# A nanobody against an actinomycete monooxygenase

The target is a monooxygenase from Actinomycetes, or possibly one domain of it.

Target sequence: MSNGGVTFVNRFTVKGDPEEFERAFAQVAKFMADQPGIKGYTLSRHTEDPQQYVNIALWEDAKALRAAVSHPEFGSHVGALRQLAVSTSDLYQDRHRVQG

Starting nanobody, numbered sequentially along the chain: QVQLVESGGGLVQAGGSLRLSCAASGFTPGILWAWWYRQAPGKEREWVAAILISSGSAWYADSVKGRFTISRDNAKNTVYLQMNSLKPEDTAVYYCNVLRVTESGQPRDYWGQGTQVTVSA

Backbone model:
Amino acid sequence: MSNGGVTFVNRFTVKGDPEEFERAFAQVAKFMADQPGIKGYTLSRHTEDPQQYVNIALWEDAKALRAAVSHPEFGSHVGALRQLAVSTSDLYQDRHRVQG
Amino acid sequence: QVQLVESGGGLVQAGGSLRLSCAASGFTPGILWAWWYRQAPGKEREWVAAILISSGSAWYADSVKGRFTISRDNAKNTVYLQMNSLKPEDTAVYYCNVLRVTESGQPRDYWGQGTQVTVSA
Repeated sequence: MSNGGVTFVNRFTVKGDPEEFERAFAQVAKFMADQPGIKGYTLSRHTEDPQQYVNIALWEDAKALRAAVSHPEFGSHVGALRQLAVSTSDLYQDRHRVQG
Repeated sequence: QVQLVESGGGLVQAGGSLRLSCAASGFTPGILWAWWYRQAPGKEREWVAAILISSGSAWYADSVKGRFTISRDNAKNTVYLQMNSLKPEDTAVYYCNVLRVTESGQPRDYWGQGTQVTVSA
């Protein structure tokens, strides 16, 4: 049994208007939400700095994420987003989960 | 370990052509996606083109369709941007951005330092 999949964390620094960034993100998220193996995501804005965001996305496994980023439509959706923000990302293997 | 080197920028008259290169080394396994972006002084960075390396399928911003072509040479690990019918508004620093996926499934992206393109009237 995989331990609940993988967690993809992507931290953004927005270069301009956060509302414009959120609209562009929504287009990428719409694409990603239709991809096999996604379990959900949360885009959060830093409580003190409105230019800082984090997306936390849950995937069944790394293979599902790889397939999504290999999709022919991925590059154009991401291209628009990267005009508005720089980001860093990492992938984590899920170990423990507790519902609150 | 991983390097991206853009080249091919310079000064050209309106209507002219330039070919930019983005040479990648240290990418094993290879690049999955490549993009070109540009940024003029005082303006926001603008997406120009994208290519999916495996198929060679390409996408373009409306402002460059029909004039620019993104391509790749997998044997040389190099991505190109052929720029034809250049206009003064194409003046910018052009950046290569690439994405690979590691063996463990980690997406990792890399940016070049940029190459200047100047188009005179």

Every structure and outcome here is a computed prediction, and no binding has been measured.

## The target's strand and its helix-loop patch

The first candidate carries Q106Y in CDR3. What this swap does to predicted binding is weaken it. The binder's Gln106 rests against Asp90 and Leu91 on a target strand and hydrogen bonds to the Leu91 backbone. Tyrosine keeps the packing but bonds to target Asp90 and the Ser89 backbone instead. Elsewhere, binder Trp35 loses target Phe74 and binder Asp109 loses target Arg82, so the bulky ring may shift the whole fit.

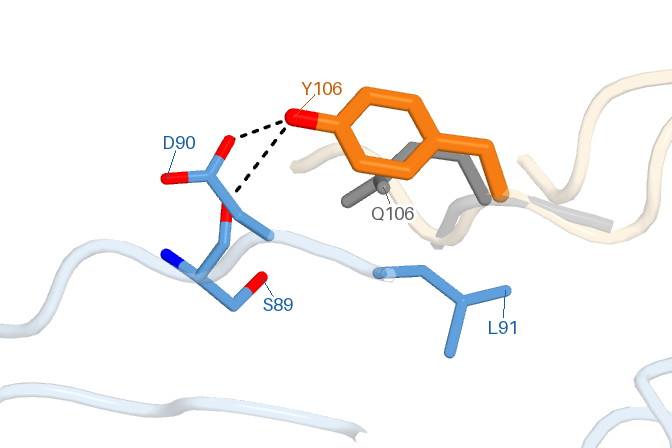
Q106Y is shown with the old side chain in gray, the new one in orange, and target Ser89, Asp90 and Leu91 in blue. Here and below, any dashes link polar atoms that lie close in one sampled model; the text counts only contacts that most of the models share.

Should W33Y be adopted in CDR1, the target is expected to be held far more weakly. Binder Trp33 hydrogen bonds to the backbone of target Val69 and lies against Pro72, Phe74 and Gly75, where a short loop joins two helices. With tyrosine, the binder cannot be placed reliably. Aromatic character alone is apparently not enough.

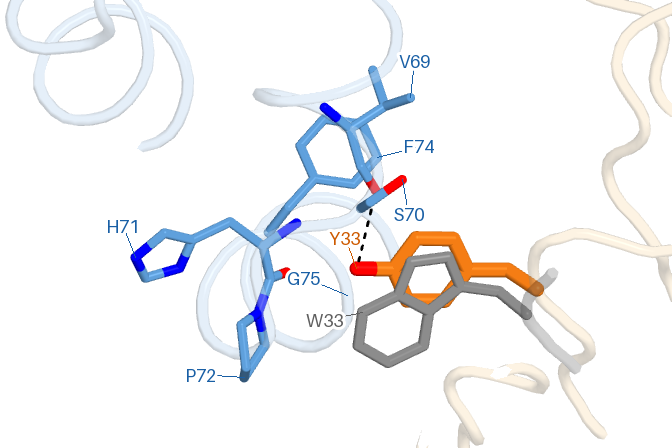
W33Y is shown with the target stretch from Val69 to Gly75.

With L52Q in CDR2 and Q106N in CDR3, the modelled binder engages the target better than the parent sequence does. Binder Leu52 only grazes target Ser70 and Pro72, whereas glutamine's amide bonds to the Ser70 backbone. Binder Asn106 keeps the strand contacts and adds a hydrogen bond to target Asp90. Either swap could be responsible, and both enter the parent sequence.

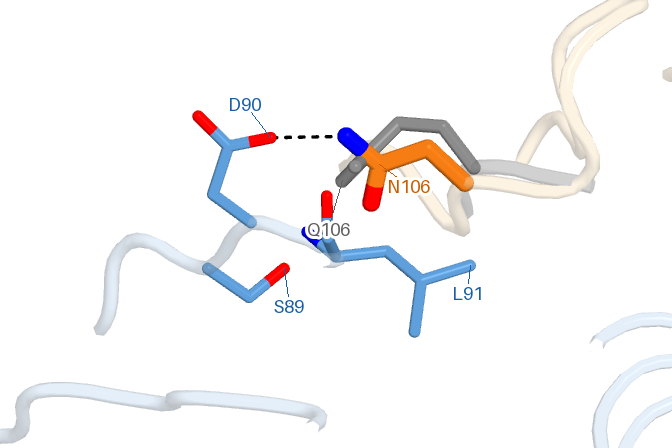
Q106N is shown beside target Ser89, Asp90 and Leu91.

## CDR3 and its neighbouring loops

For binding to the target, N106T with P107F is predicted to be detrimental. Binder Thr106 still touches target Asp90 but loses the hydrogen bonds to Asp90 and Leu91. Phe107 keeps proline's packing against target Phe8 and Leu65 and reaches Val69, but gives up a backbone bond to Ser89. A looser hold on the strand may outweigh the added packing, though neither swap can be blamed alone.

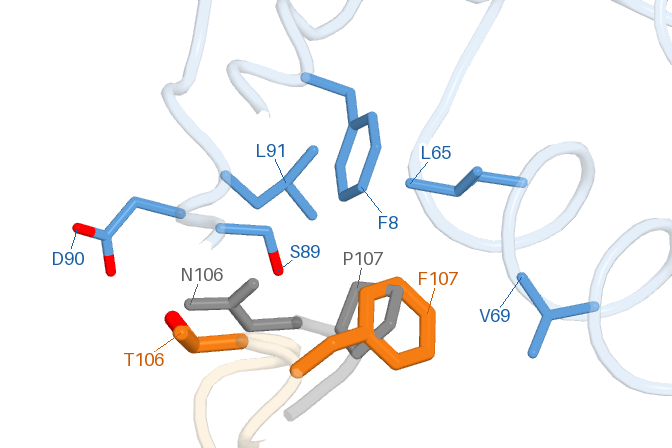
N106T and P107F are shown with target Phe8, Leu65, Val69 and Ser89 to Leu91.

The model suggests that W33L leaves affinity far lower than before. No dependable bound arrangement emerges. Leucine is hydrophobic, but it lacks both the broad ring that covers target Pro72, Phe74 and Gly75 and a side-chain donor for the Val69 backbone.

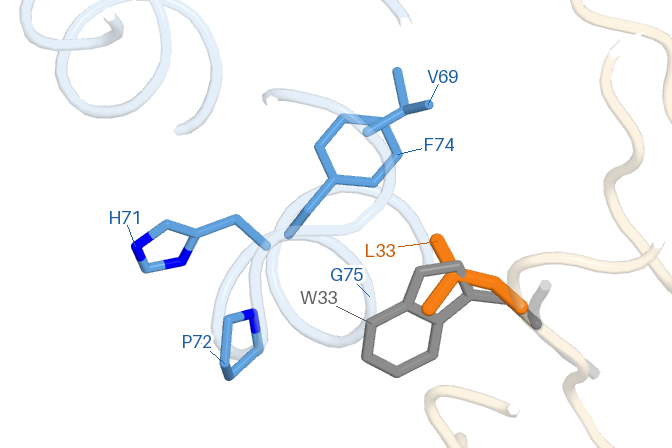
W33L is shown with target Val69, His71, Pro72, Phe74 and Gly75.

The binder bearing Q52K and N106Q is predicted to stick less well than the parent sequence. Its Lys52 keeps the bond to the backbone of target Ser70 and adds packing there. Its Gln106 holds target Leu91 but lets go of Asp90, while its Pro107 loses target Leu65 and Ser89. These CDR3 losses offer an explanation, but the two swaps cannot be separated.

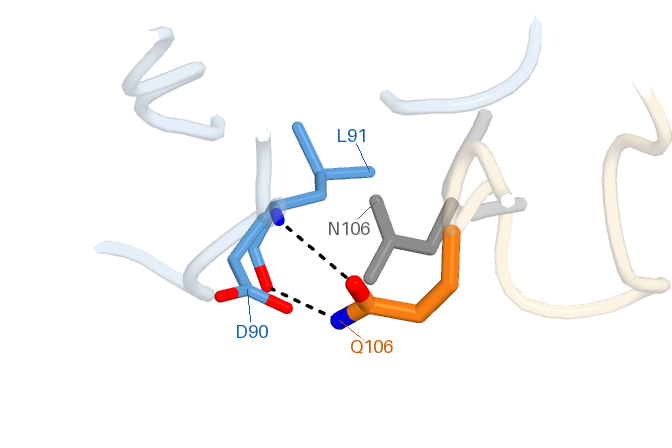
N106Q is shown beside target Asp90 and Leu91.

What L32R in CDR1 does to computed binding is weaken it. Binder Leu32 only brushes Arg66, Val69 and Ser70 on a target helix. Arginine brings a positive charge close to target Arg66, and repulsion probably contributes to the loss.

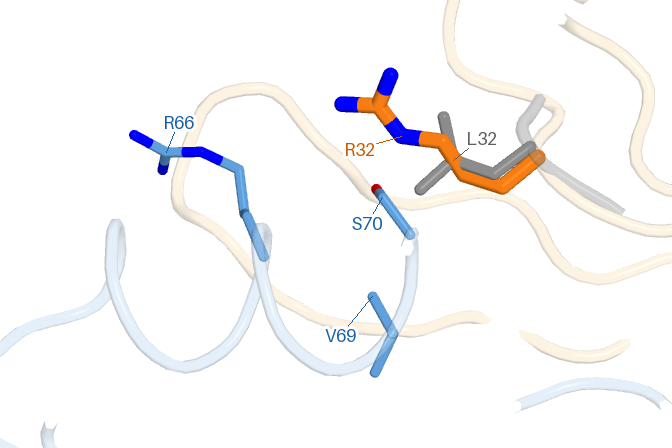
L32R is shown with target Arg66, Val69 and Ser70.

Should N106S be adopted, the target is expected to be held about as tightly as before. The short serine gives up asparagine's bonds to target Asp90 and Leu91 and scarcely reaches Leu91. Those bonds therefore seem to add little overall, perhaps because water satisfies the same groups. The parent sequence keeps Asn106.

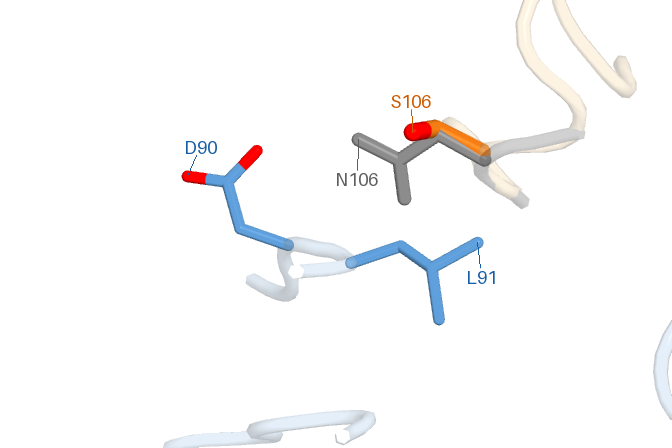
N106S is shown beside target Asp90 and Leu91.

With P107Y in place, predicted engagement of the target is better than with the parent sequence. Proline contacts target Phe8, Leu65 and Ser89, whereas tyrosine lies on Leu65 and Val69 and hydrogen bonds to Arg66. A ring with a polar tip plausibly suits this helix, where greasy and charged side chains sit together. The gain comes even though binder Asn106 loses its hold on target Asp90 and its packing on Leu91. Tyr107 is carried forward.

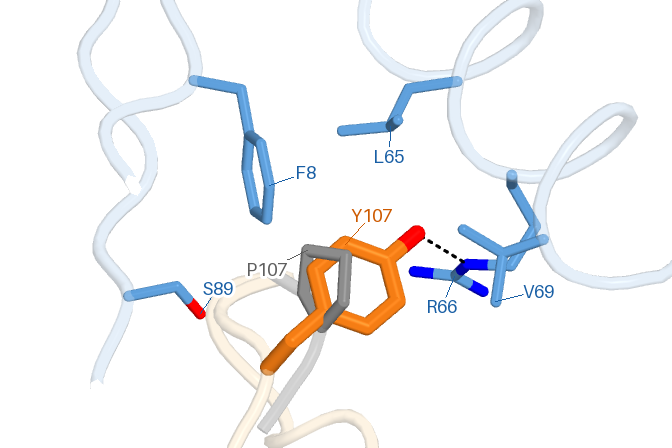
P107Y is shown with target Phe8, Leu65, Arg66, Val69 and Ser89.

## The target's charged residues and the surface around Phe74

For binding to the target, the CDR3 pair N97I and V101N is computed to be strongly detrimental. Binder Asn97 hydrogen bonds to target Arg82, which isoleucine's side chain cannot do. At binder position 101, packing against target Arg66 gives way to a hydrogen bond, and the backbone of binder Thr102 also bonds to that arginine. The new bonds apparently fail to repay the losses, though each swap's share is unknown.

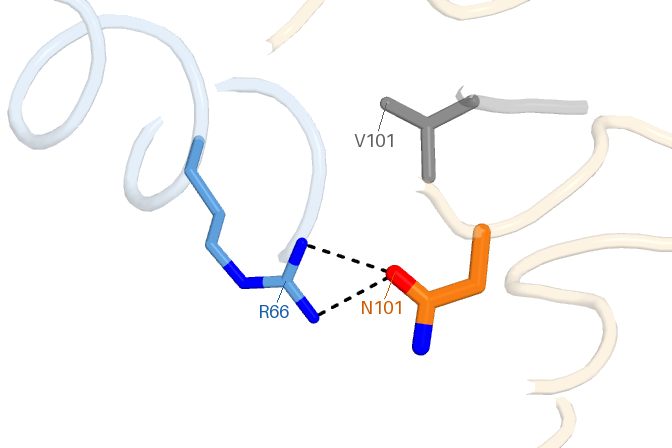
V101N is shown beside target Arg66.

The model suggests that W33S leaves affinity much lower than before. The binder finds no convincing placement. Serine is presumably far too small to span target Val69, Pro72, Phe74 and Gly75 as tryptophan does.

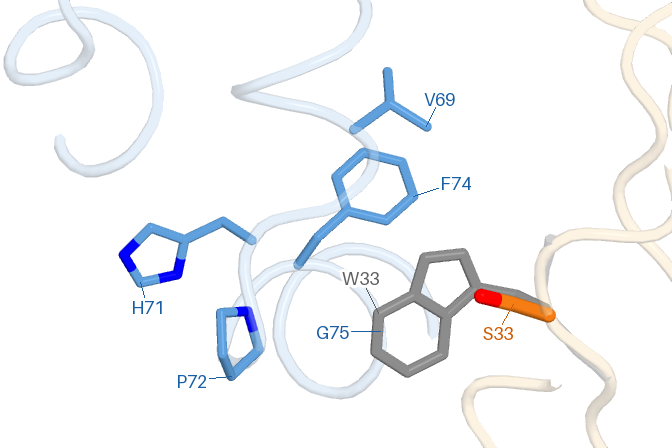
W33S, laid onto the earlier design's pose, is shown with target Val69, His71, Pro72, Phe74 and Gly75.

The binder bearing R108N in CDR3 is predicted to stick worse than the parent sequence. Its Arg108 forms a salt bridge with target Asp90 and bonds to the Ser89 backbone. Asparagine makes no lasting contact, which suggests that this position needs reach, positive charge or both.

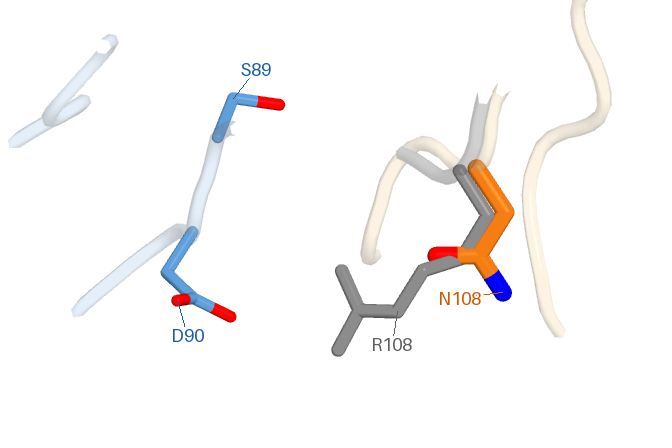
R108N is shown beside target Ser89 and Asp90.

What L99D and V101D together do to predicted binding is weaken it greatly. In the parent sequence's CDR3, Leu99 sits against target Phe74 and Val101 against target Arg66. Aspartates might seem to complement the target's nearby arginines, yet no reliable complex results. The cost of burying charge beside Phe74 is a possible cause, but this candidate does not isolate it.

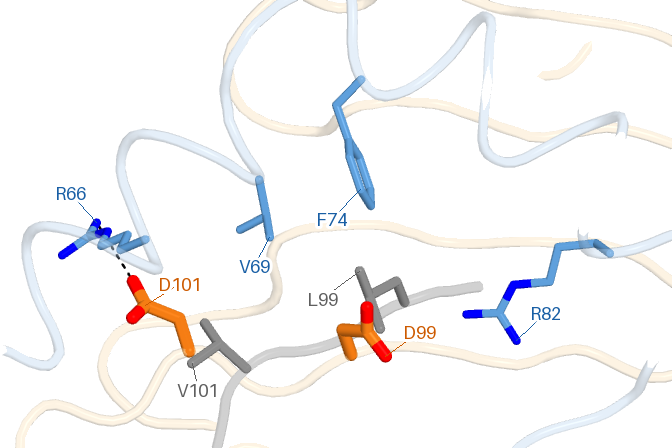
L99D and V101D are shown with target Arg66, Val69, Phe74 and Arg82.

## The target's Arg66 helix and Leu91 strand

Should L32S be adopted, the target is expected to be held far more weakly. Leucine's light touch on target Arg66 and Val69 disappears, and binder Tyr107 loses its bond to Arg66. Binder Arg45 also comes near the like-charged target Lys15. Such distant changes suggest that leucine helps position the binder's loops despite making little contact itself.

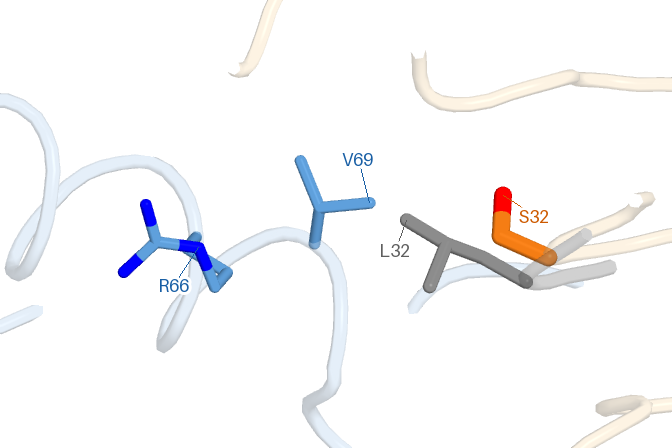
L32S is shown beside target Arg66 and Val69.

With L32P in place, modelled engagement is much poorer than with the parent sequence. Proline still skims target Val69, but binder Leu99 loses target Phe74, and binder Val101 and Tyr107 lose their contacts with target Arg66. Proline's constrained backbone may reshape CDR1 and so disturb CDR3.

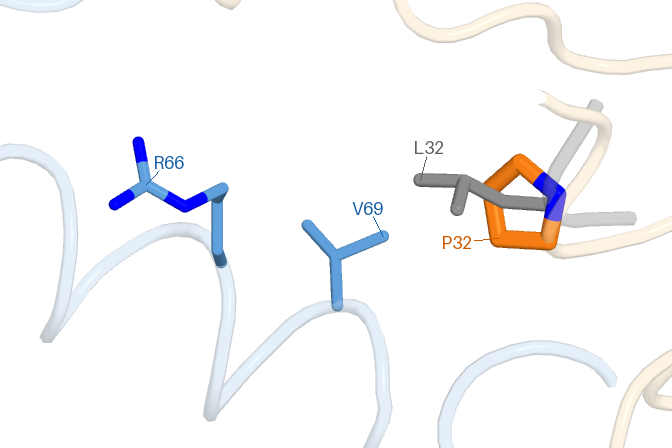
L32P is shown beside target Arg66 and Val69.

For binding to the target, V101E is predicted to be roughly neutral. Glutamate keeps valine's packing against target Arg66 and adds a salt bridge, while binder Tyr107 loses its bond to the same arginine. One interaction may simply replace the other. Val101 stays.

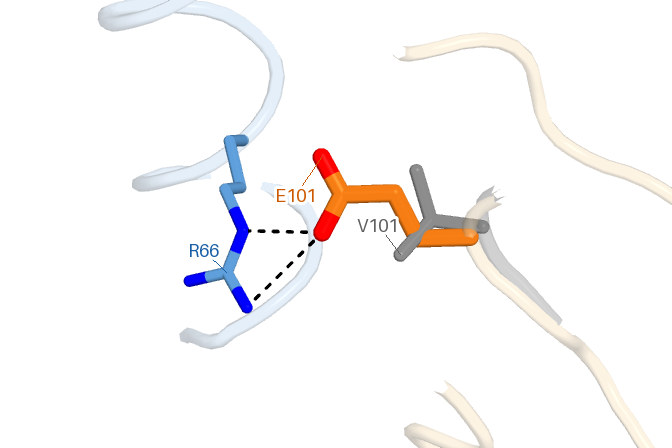
V101E is shown beside target Arg66.

The model suggests that N106Q leaves affinity higher than before. Next to Tyr107, binder Asn106 retains only its bond to the backbone of target Leu91. The longer glutamine keeps that bond and also packs against Leu91, which probably explains the gain, and the swap is kept. The same swap fares worse when paired with Q52K beside binder Pro107, so either its partner or its surroundings matter.

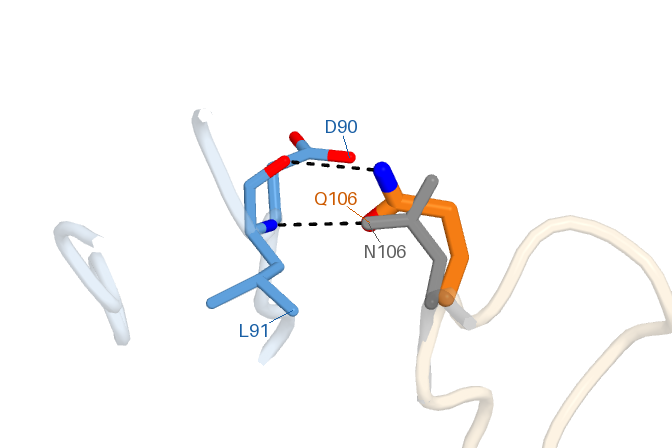
N106Q is shown with target Asp90 and Leu91.

## The interface as a whole

The best design carries L52Q and P107Y, with position 106 back at its original glutamine. It is predicted to bind far better than the starting nanobody.

Final sequence: QVQLVESGGGLVQAGGSLRLSCAASGFTPGILWAWWYRQAPGKEREWVAAIQISSGSAWYADSVKGRFTISRDNAKNTVYLQMNSLKPEDTAVYYCNVLRVTESGQYRDYWGQGTQVTVSA

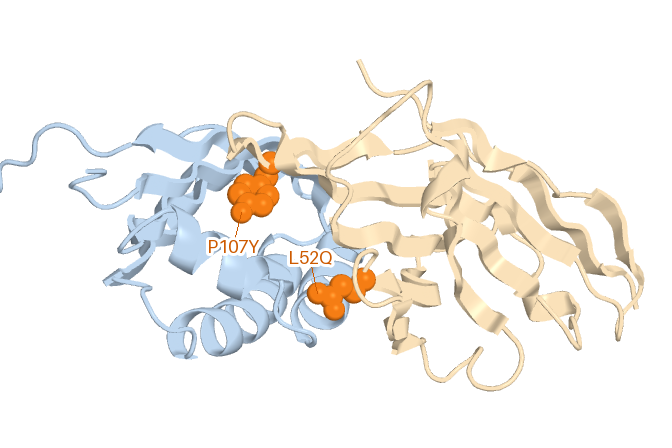
The final complex is shown with the target in pale blue, the binder in pale orange, and the side chains changed by L52Q and P107Y as orange spheres.

The predictions favor tryptophan at binder position 33, covering the target surface from Val69 to Gly75, and leucine at position 32, although its direct contacts are slight. In CDR2 they favor a design with Gln52, whose amide reaches the backbone of target Ser70, though that swap is never tested alone. Binder Trp35, Tyr37 and Trp47 line the target helix around Gly79 and remain untested.

In CDR3, the predictions favor Tyr107 against the target's Leu65, Arg66 and Val69, Gln106 reaching target Leu91, and a long, positive Arg108 paired with target Asp90. On the evidence of paired swaps, they also favor a polar Asn97 for target Arg82 and a hydrophobic Leu99 for target Phe74. Binder position 101 accepts valine or glutamate.

They argue against smaller side chains at binder position 33, against arginine, serine or proline at 32, against tyrosine at 106 or asparagine at 108, and against aspartates at both 99 and 101. A new hydrogen bond or salt bridge seems to help only when it is worth more than the contacts it displaces.